Biochemist: Two sequences first, numbered straight along each chain shown rather than by an antibody scheme.
Target, an HTH marR-type domain-containing protein from Limosilactobacillus: MDDEIVELVIRFVHDLRMLSQRHPKYVMYGQGKIIRLLDQHPGVSQRELAELAALKPASLTETIERMERDGLVERQRDQQDRRIIRVKLTTLGQKRSQQLAKEHQRFQQALLNSLSVEEKQTLIQICQKLNTNLQALIERGIQK
Starting binder, an antibody Fv with heavy and light variable domains: VH: EVQLVESGGGLVQPGGSLRLSCAASGFFFSSYFMSWVRQAPGKGLEWVSVIRPSGRTYYADSVKGRFTISRHNSKNTLYLQMNSLRAEDTAVYYCARGPKHFDVWGQGTTVTVSS VL: DIVMTQSPSFLSASVGDRVTITCRASQGINNFLLAWYQQKPGKAPKLLIYAASKLHSGVPSRFSGSGSGTEFTLTISSLQPEDFATYYCQQSYSRSSWTFGQGTKLEIK
I'll prefix binder residues with H: or L: and leave target residues bare. Where does the binder sit?

Structural biologist: On a mostly polar, charged patch. The heavy chain covers a helix carrying Glu48, Glu51 and Leu52, and a second helix running from Cys127 to Glu139. The light chain covers the Pro42-Gly43 loop and a strand-and-loop region from Gln76 to Lys88. H:Lys100 and H:Arg52 form salt bridges with the acidic helix, while L:Tyr50 rests on Pro42. All of this, structures and binding outcomes alike, is computed from predicted interfaces; nothing has been measured.

Biochemist: The first candidate has alanine in place of H:Gly26, in CDR-H1, and tryptophan in place of L:Tyr50, at the edge of CDR-L2. What do they do to the strength of the complex?

Structural biologist: They weaken it greatly, by prediction. In the parent sequence, H:Gly26 only grazes Gln128, while L:Tyr50 packs against Pro42. The candidate has no reliable modelled placement, so its new contacts can't be read. Tryptophan's extra bulk may fit poorly by Pro42, but the two mutations aren't separated. The parent sequence stays.

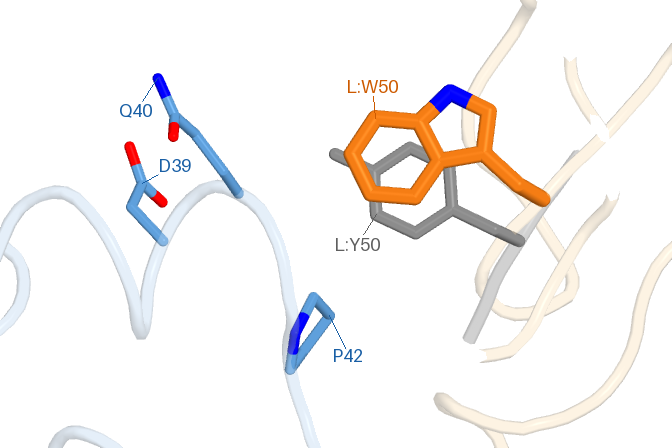
Close-up of tryptophan (orange) in place of L:Tyr50 (gray), with target residues Asp39, Gln40 and Pro42 in blue. In every panel, a dashed line is a polar contact in that particular model; some don't hold up in repeat predictions, and the text doesn't count them.

Biochemist: Next, leucine in place of H:Ser30 in CDR-H1 and asparagine in place of H:Lys100 in CDR-H3. Do they strengthen how the binder holds onto the target?

Structural biologist: No, binding is predicted to get weaker. H:Ser30 hydrogen-bonds to Gln135, and H:Lys100 pairs with Glu48 while packing on Val44. Leucine's side chain can't hydrogen-bond and asparagine carries no charge, so both polar links are probably lost. The model gives no trustworthy pose to confirm that. The parent sequence is unchanged.

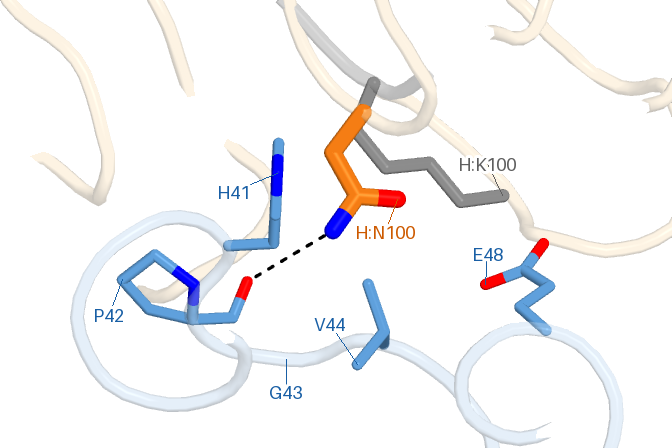
Close-up of asparagine in place of H:Lys100, with target residues His41, Pro42, Gly43, Val44 and Glu48.

Biochemist: Now glutamine in place of H:Phe28 in CDR-H1 and glutamine in place of H:Ser54 in CDR-H2. Is it correct to say that this candidate outperforms the parent sequence?

Structural biologist: Incorrect; it is predicted to underperform. H:Phe28 packs on Asn131, and H:Ser54 hydrogen-bonds to Glu51 through both backbone and side chain. Glutamine is polar too, so lost polarity can't be the problem at 54; its greater length might be. The complex isn't placed confidently, so that remains a guess. Neither mutation is kept.

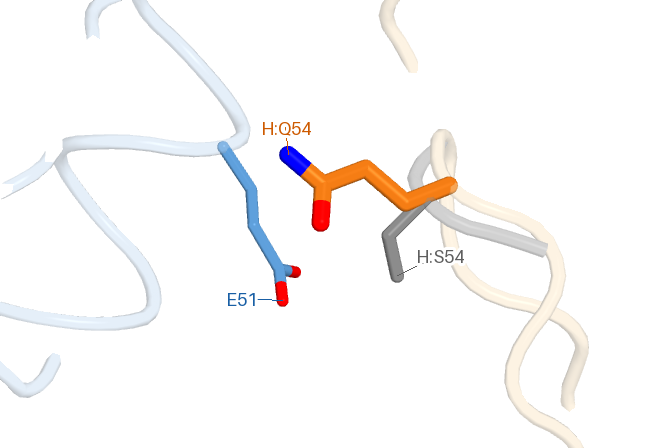
Close-up of glutamine in place of H:Ser54, with target residue Glu51.

Biochemist: Four together: tyrosine in place of H:Phe27, glutamine in place of H:Ser30, aspartate in place of H:Lys100, and tryptophan in place of L:Leu33 in CDR-L1. Should we expect the binder to improve?

Structural biologist: No, expect a large decline. H:Phe27 has only a glancing contact with Gln128, but H:Ser30 bonds to Gln135, H:Lys100 pairs with Glu48, and L:Leu33 packs on Gly43. Aspartate would turn an attraction to Glu48 into a likely repulsion. That is the plainest suspect among four, though the prediction offers no dependable pose. The parent sequence stands.

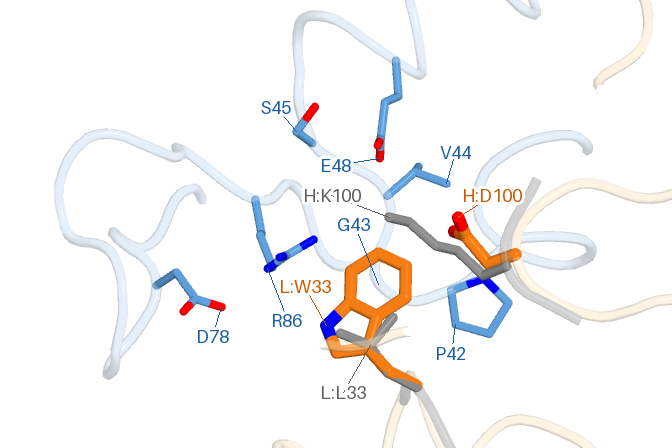
Close-up of aspartate in place of H:Lys100 and tryptophan in place of L:Leu33, laid onto the earlier design's pose, with target residues Pro42, Gly43, Val44, Ser45, Glu48, Asp78 and Arg86.

Biochemist: On the light chain, proline in place of L:Leu33 and glycine in place of L:Ser94, in CDR-L3. What do they do to the strength of the complex?

Structural biologist: They strengthen it, by prediction. Locally that is surprising: L:Pro33 merely brushes Pro42 where leucine packed on Gly43, and L:Gly94 makes only slight contact with Glu48. Elsewhere, H:Gly26 gains a backbone hydrogen bond to Gln128, H:Phe28 reaches Cys127, and L:Tyr50 packs on Gln40. H:Phe33 loses its packing on Glu48. A small shift of the whole binder may matter more than either side chain. Both mutations join the parent sequence.

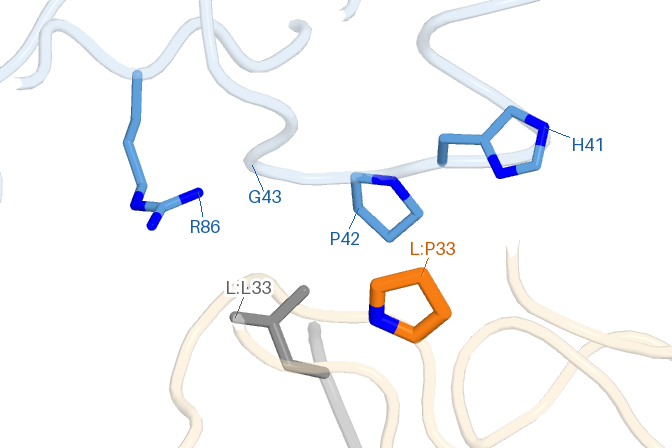
Close-up of proline in place of L:Leu33, with target residues His41, Pro42, Gly43 and Arg86.

Biochemist: Then threonine in place of H:Pro53 in CDR-H2 and aspartate in place of L:Arg95 in CDR-L3. Do they strengthen how the binder holds onto the target?

Structural biologist: Yes, binding is predicted to strengthen. H:Pro53 had no steady contact, and H:Thr53 lightly touches Glu51. L:Arg95 sat near Arg47, a like charge; L:Asp95 now sits near Glu48, also a like charge, so its local contacts don't explain the gain. More telling, perhaps, H:Phe33 packs on Glu48 and Glu51, and H:Arg52 packs on Glu48. Both mutations are carried forward, their separate shares unknown.

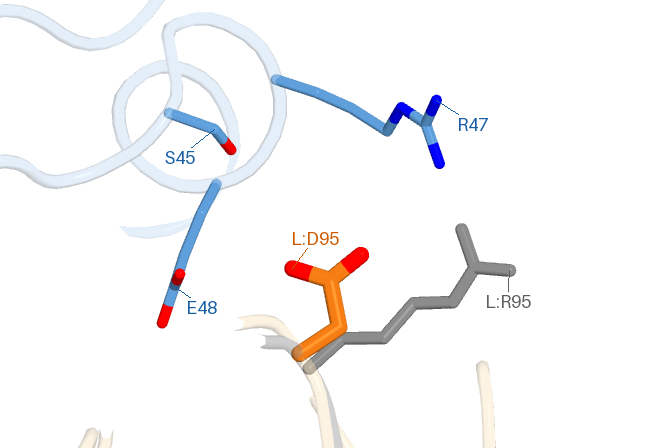
Close-up of aspartate in place of L:Arg95, with target residues Ser45, Arg47 and Glu48.

Biochemist: Isoleucine in place of H:Phe27 and histidine in place of L:Tyr50. Is it correct to say that this candidate outperforms the parent sequence?

Structural biologist: Incorrect; it is predicted to underperform. H:Ile27 touches Gln128 as lightly as phenylalanine did. L:His50 only skims Gln40, where tyrosine packed, and H:Phe33 loses its packing on Glu48. The smaller ring at L:50 may cover less surface, though the pair was tested together. The parent sequence keeps its phenylalanine and tyrosine.

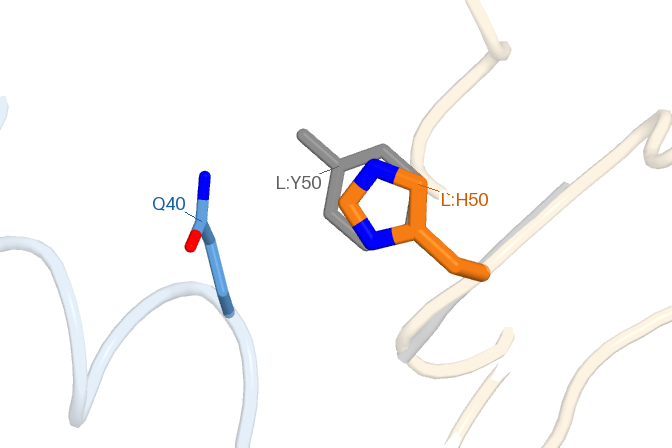
Close-up of histidine in place of L:Tyr50, with target residue Gln40.

Biochemist: Arginine in place of H:Lys100 and tryptophan in place of L:Tyr50. If we introduced both, should we expect the binder to improve?

Structural biologist: No, expect a decline. H:Arg100 keeps the salt bridge with Glu48 but loses its packing there and comes close to Arg86, a like charge. L:Trp50 still packs on Gln40, yet L:Ala51 loses Pro42 and H:Pro99 loses Leu52. So preserving the positive charge isn't sufficient here; crowding near Arg86 may contribute. Neither mutation is adopted.

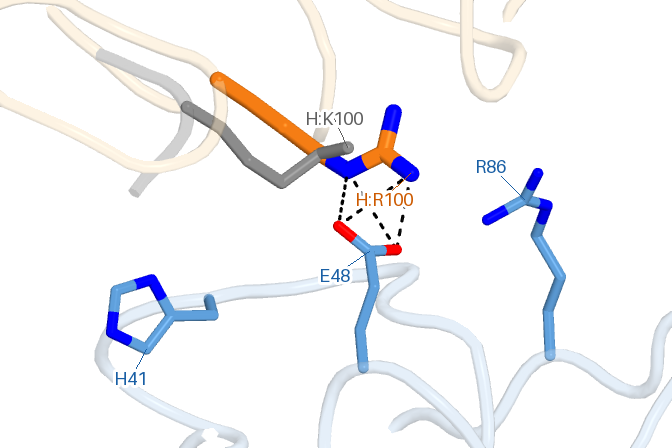
Close-up of arginine in place of H:Lys100, with target residues His41, Glu48 and Arg86.

Biochemist: Another set of four: histidine in place of H:Arg52 in CDR-H2, glutamate in place of L:Phe32 and leucine in place of L:Pro33 in CDR-L1, and phenylalanine in place of L:Tyr50. What do they do to the strength of the complex?

Structural biologist: They strengthen it, by prediction. H:His52 gives up arginine's salt bridges with Glu48 and Glu51 but hydrogen-bonds to Glu51 and packs on it. L:Glu32 packs on Pro42 and Lys88, L:Leu33 on Gly43 and Arg86, and L:Phe50 on Pro42. H:Thr53 also gains a hydrogen bond to the backbone of Glu51. Fuller light-chain packing, with an acid beside Lys88, plausibly outweighs the lost salt bridges. All four enter the parent sequence, with no way to divide the credit.

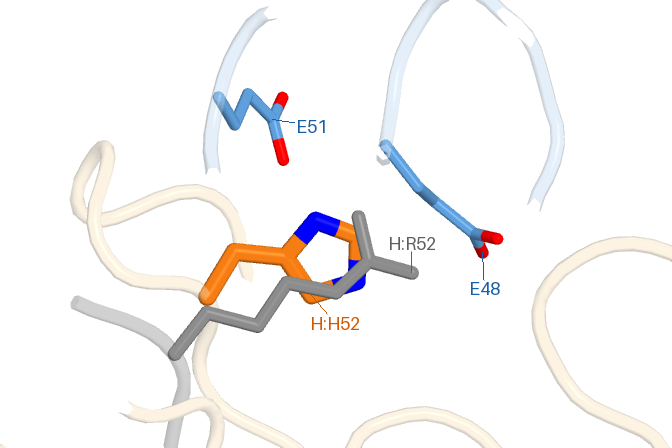
Close-up of histidine in place of H:Arg52, with target residues Glu48 and Glu51.

Biochemist: Tyrosine in place of H:Phe33 in CDR-H1 and proline in place of L:Ile29 in CDR-L1. Do they strengthen how the binder holds onto the target?

Structural biologist: No, binding is predicted to get weaker. H:Tyr33 still packs on Glu48 and Leu52, and swaps packing on Glu51 for a hydrogen bond to it. L:Pro29 touches Gln79 as faintly as isoleucine did. Meanwhile L:Tyr93 loses its packing on Gln80, and L:Gly94 its backbone bond to Asp78. One added hydrogen bond seemingly doesn't compensate, but which mutation disturbs the light chain is unclear. The parent sequence remains.

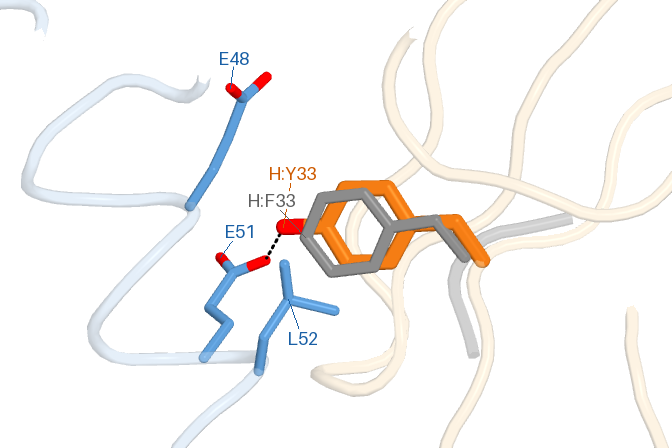
Close-up of tyrosine in place of H:Phe33, with target residues Glu48, Glu51 and Leu52.

Biochemist: Lysine in place of H:Arg56 in CDR-H2, tryptophan in place of H:Pro99 in CDR-H3, and, in CDR-L3, serine in place of L:Tyr93 and tryptophan in place of L:Asp95. Is it correct to say that this candidate outperforms the parent sequence?

Structural biologist: Incorrect; it is predicted to fall far short. H:Arg56 pairs with Glu51 and packs on Arg47, H:Pro99 packs on His41 and Val44, and L:Tyr93 packs on Gln80. L:Asp95 lies near Glu48 and Asp81, both like charges. The model can't place the new complex convincingly. Two bulky tryptophans and a lost tyrosine ring could each disrupt the fit, and nothing here tells them apart. All four are dropped.

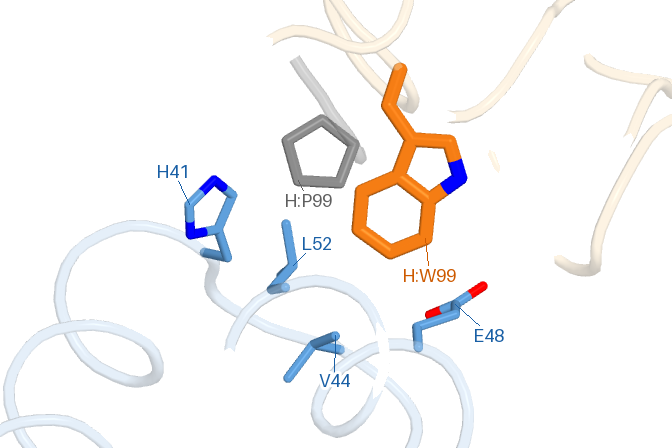
Close-up of tryptophan in place of H:Pro99, with target residues His41, Val44, Glu48 and Leu52.

Biochemist: Two charged positions: glutamate in place of H:Arg56 and threonine in place of H:Lys100. Should we expect the binder to improve?

Structural biologist: No, expect a large decline. H:Glu56 pairs with Arg47 but now sits near Glu51, trading attraction for likely repulsion. H:Thr100 only grazes Pro42, Val44 and Glu48, and the salt bridge with Glu48 is gone. L:Glu32 does gain a salt bridge with Lys88, evidently too little to compensate. Removing two positive charges beside an acidic helix is the likely cause. The parent sequence keeps both.

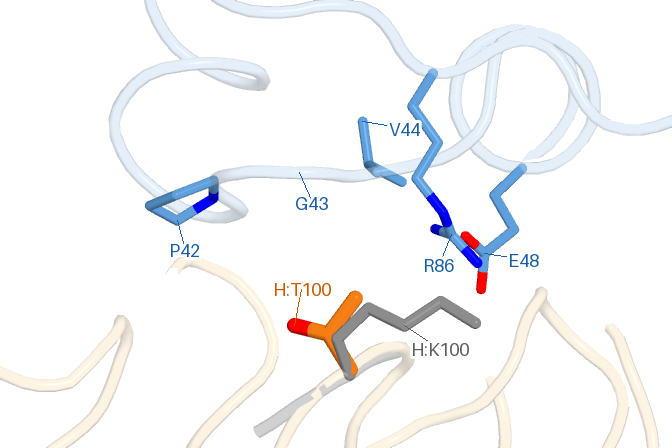
Close-up of threonine in place of H:Lys100, with target residues Pro42, Gly43, Val44, Glu48 and Arg86.

Biochemist: Arginine in place of H:His52 and aspartate in place of L:Gly94. What do they do to the strength of the complex?

Structural biologist: They weaken it greatly, by prediction. H:Arg52 looks good locally, with a salt bridge to Glu51 and packing on Glu48 and Glu51. L:Asp94, however, only brushes Ile84 and Arg86, and glycine's backbone hydrogen bonds to Asp78 and Arg86 disappear. That loss may be the larger factor, since the contacts at 52 hardly suggest a setback. Histidine and glycine stay in the parent sequence.

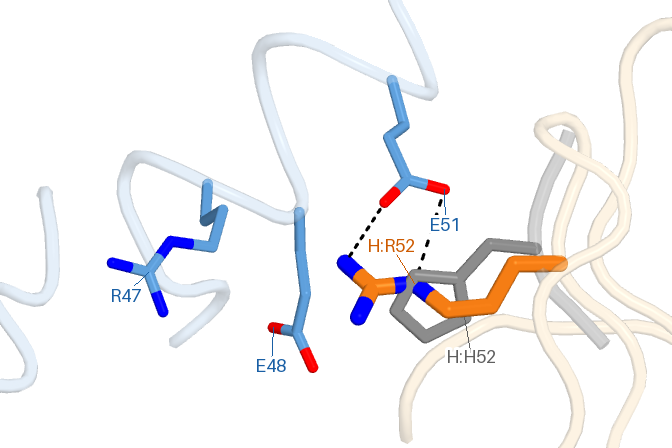
Close-up of arginine in place of H:His52, with target residues Arg47, Glu48 and Glu51.

Biochemist: Tyrosine in place of H:Phe27, valine in place of H:Ser31 and methionine in place of H:Phe33, all in CDR-H1, plus valine in place of L:Ile29. Do they strengthen how the binder holds onto the target?

Structural biologist: No, binding is predicted to get much weaker. Positions H:27, H:31 and L:29 keep the same faint contacts as before. The visible change is at H:33: phenylalanine packed on Glu48, Glu51 and Leu52, while methionine only skims Glu48. H:His52 also stops packing on Glu51. Losing the aromatic ring is the likeliest reason, though not an isolated one. The parent sequence is unaltered.

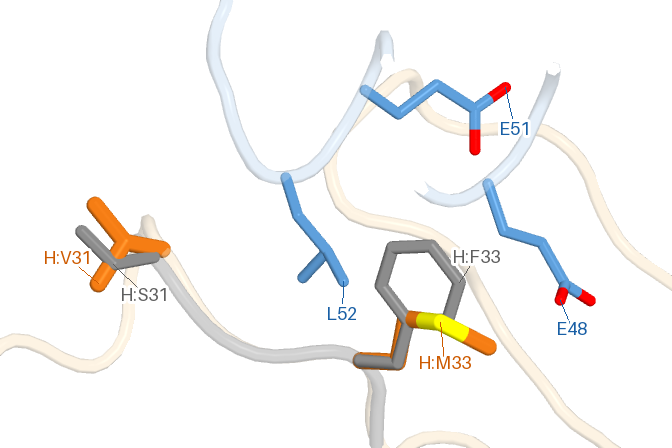
Close-up of methionine in place of H:Phe33 and valine in place of H:Ser31, with target residues Glu48, Glu51 and Leu52.

Biochemist: Asparagine in place of H:Ser31 and proline in place of H:Thr53. Is it correct to say that this candidate outperforms the parent sequence?

Structural biologist: Incorrect; it is predicted to underperform. H:Asn31 grazes Leu52 just as serine did. H:Pro53 packs on Glu51 but can't make threonine's side-chain hydrogen bond to that residue's backbone. H:Ser54 gains a backbone bond to Glu51, while H:Gly26 loses its own to Gln128. The polar side chain at 53 seems the better match, with the usual caution about paired mutations. The parent sequence keeps serine and threonine.

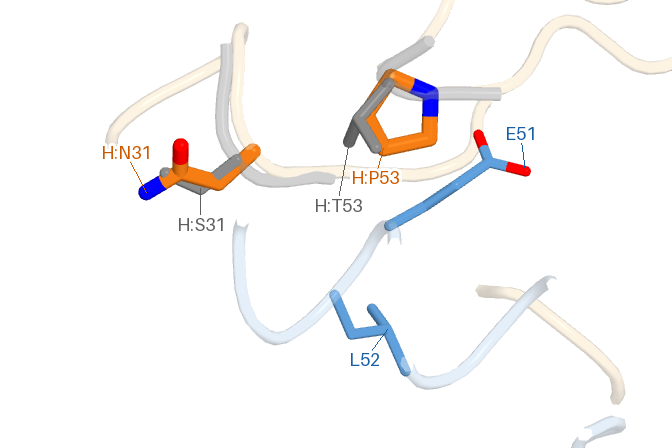
Close-up of proline in place of H:Thr53 and asparagine in place of H:Ser31, with target residues Glu51 and Leu52.

Biochemist: So which sequence ends up best?

Structural biologist: The one that took in histidine at H:52, glutamate at L:32, leucine at L:33 and phenylalanine at L:50, on top of the earlier gains. It is predicted to bind far better than the starting design. Besides those changes it keeps H:Thr53, L:Gly94 and L:Asp95; L:33 is back to its original leucine.
Best predicted binder, heavy then light: VH: EVQLVESGGGLVQPGGSLRLSCAASGFFFSSYFMSWVRQAPGKGLEWVSVIHTSGRTYYADSVKGRFTISRHNSKNTLYLQMNSLRAEDTAVYYCARGPKHFDVWGQGTTVTVSS VL: DIVMTQSPSFLSASVGDRVTITCRASQGINNELLAWYQQKPGKAPKLLIFAASKLHSGVPSRFSGSGSGTEFTLTISSLQPEDFATYYCQQSYGDSSWTFGQGTKLEIK

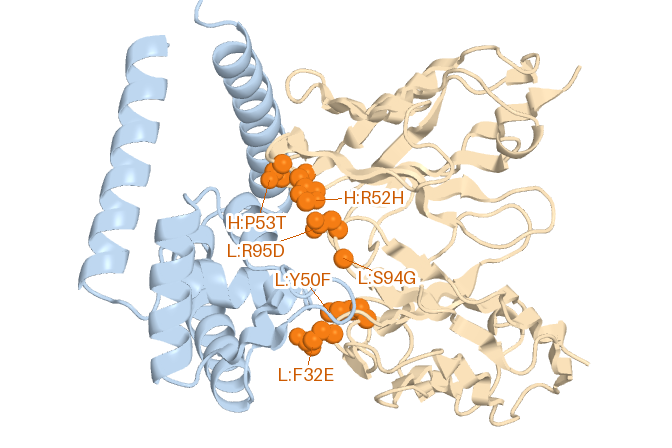
The whole final complex, target in pale blue and binder in pale orange, with side chains that differ from the start as orange spheres.

Biochemist: What does this target want from a binder?

Structural biologist: The predictions favor positive charge and snug packing against the helix with Glu48 and Glu51. At H:100, lysine is the choice: asparagine, aspartate, arginine and threonine all appeared in weaker candidates. H:Arg56 also looks worth keeping, since lysine and glutamate there came with large declines, always in company. At H:33, phenylalanine's ring is favored over tyrosine or methionine.

Around it, small polar groups suit the surface: serine at H:30 and H:54, and threonine at H:53. At H:52, both histidine and arginine engage Glu51, so the choice isn't settled. Framework residues H:Asn73, H:Ser74 and H:Asn76 hydrogen-bond to the second helix and were never varied.

On the light chain, L:50 favors an aromatic ring of moderate size: phenylalanine sits in the best design, while tryptophan and histidine appeared only in weaker ones. Leucine at L:33 packs well, though proline was also tolerated. Glutamate at L:32 suits nearby Lys88, and glycine at L:94 lets the backbone bond to Asp78 and Arg86. L:Asp95 is kept without a clear contact-based reason.

What to avoid, then, is acid facing Glu48 or Glu51, loss of the lysine at H:100, and extra bulk in spots already well packed. Most mutations were tested in groups, so these are leanings to test one at a time, not rules.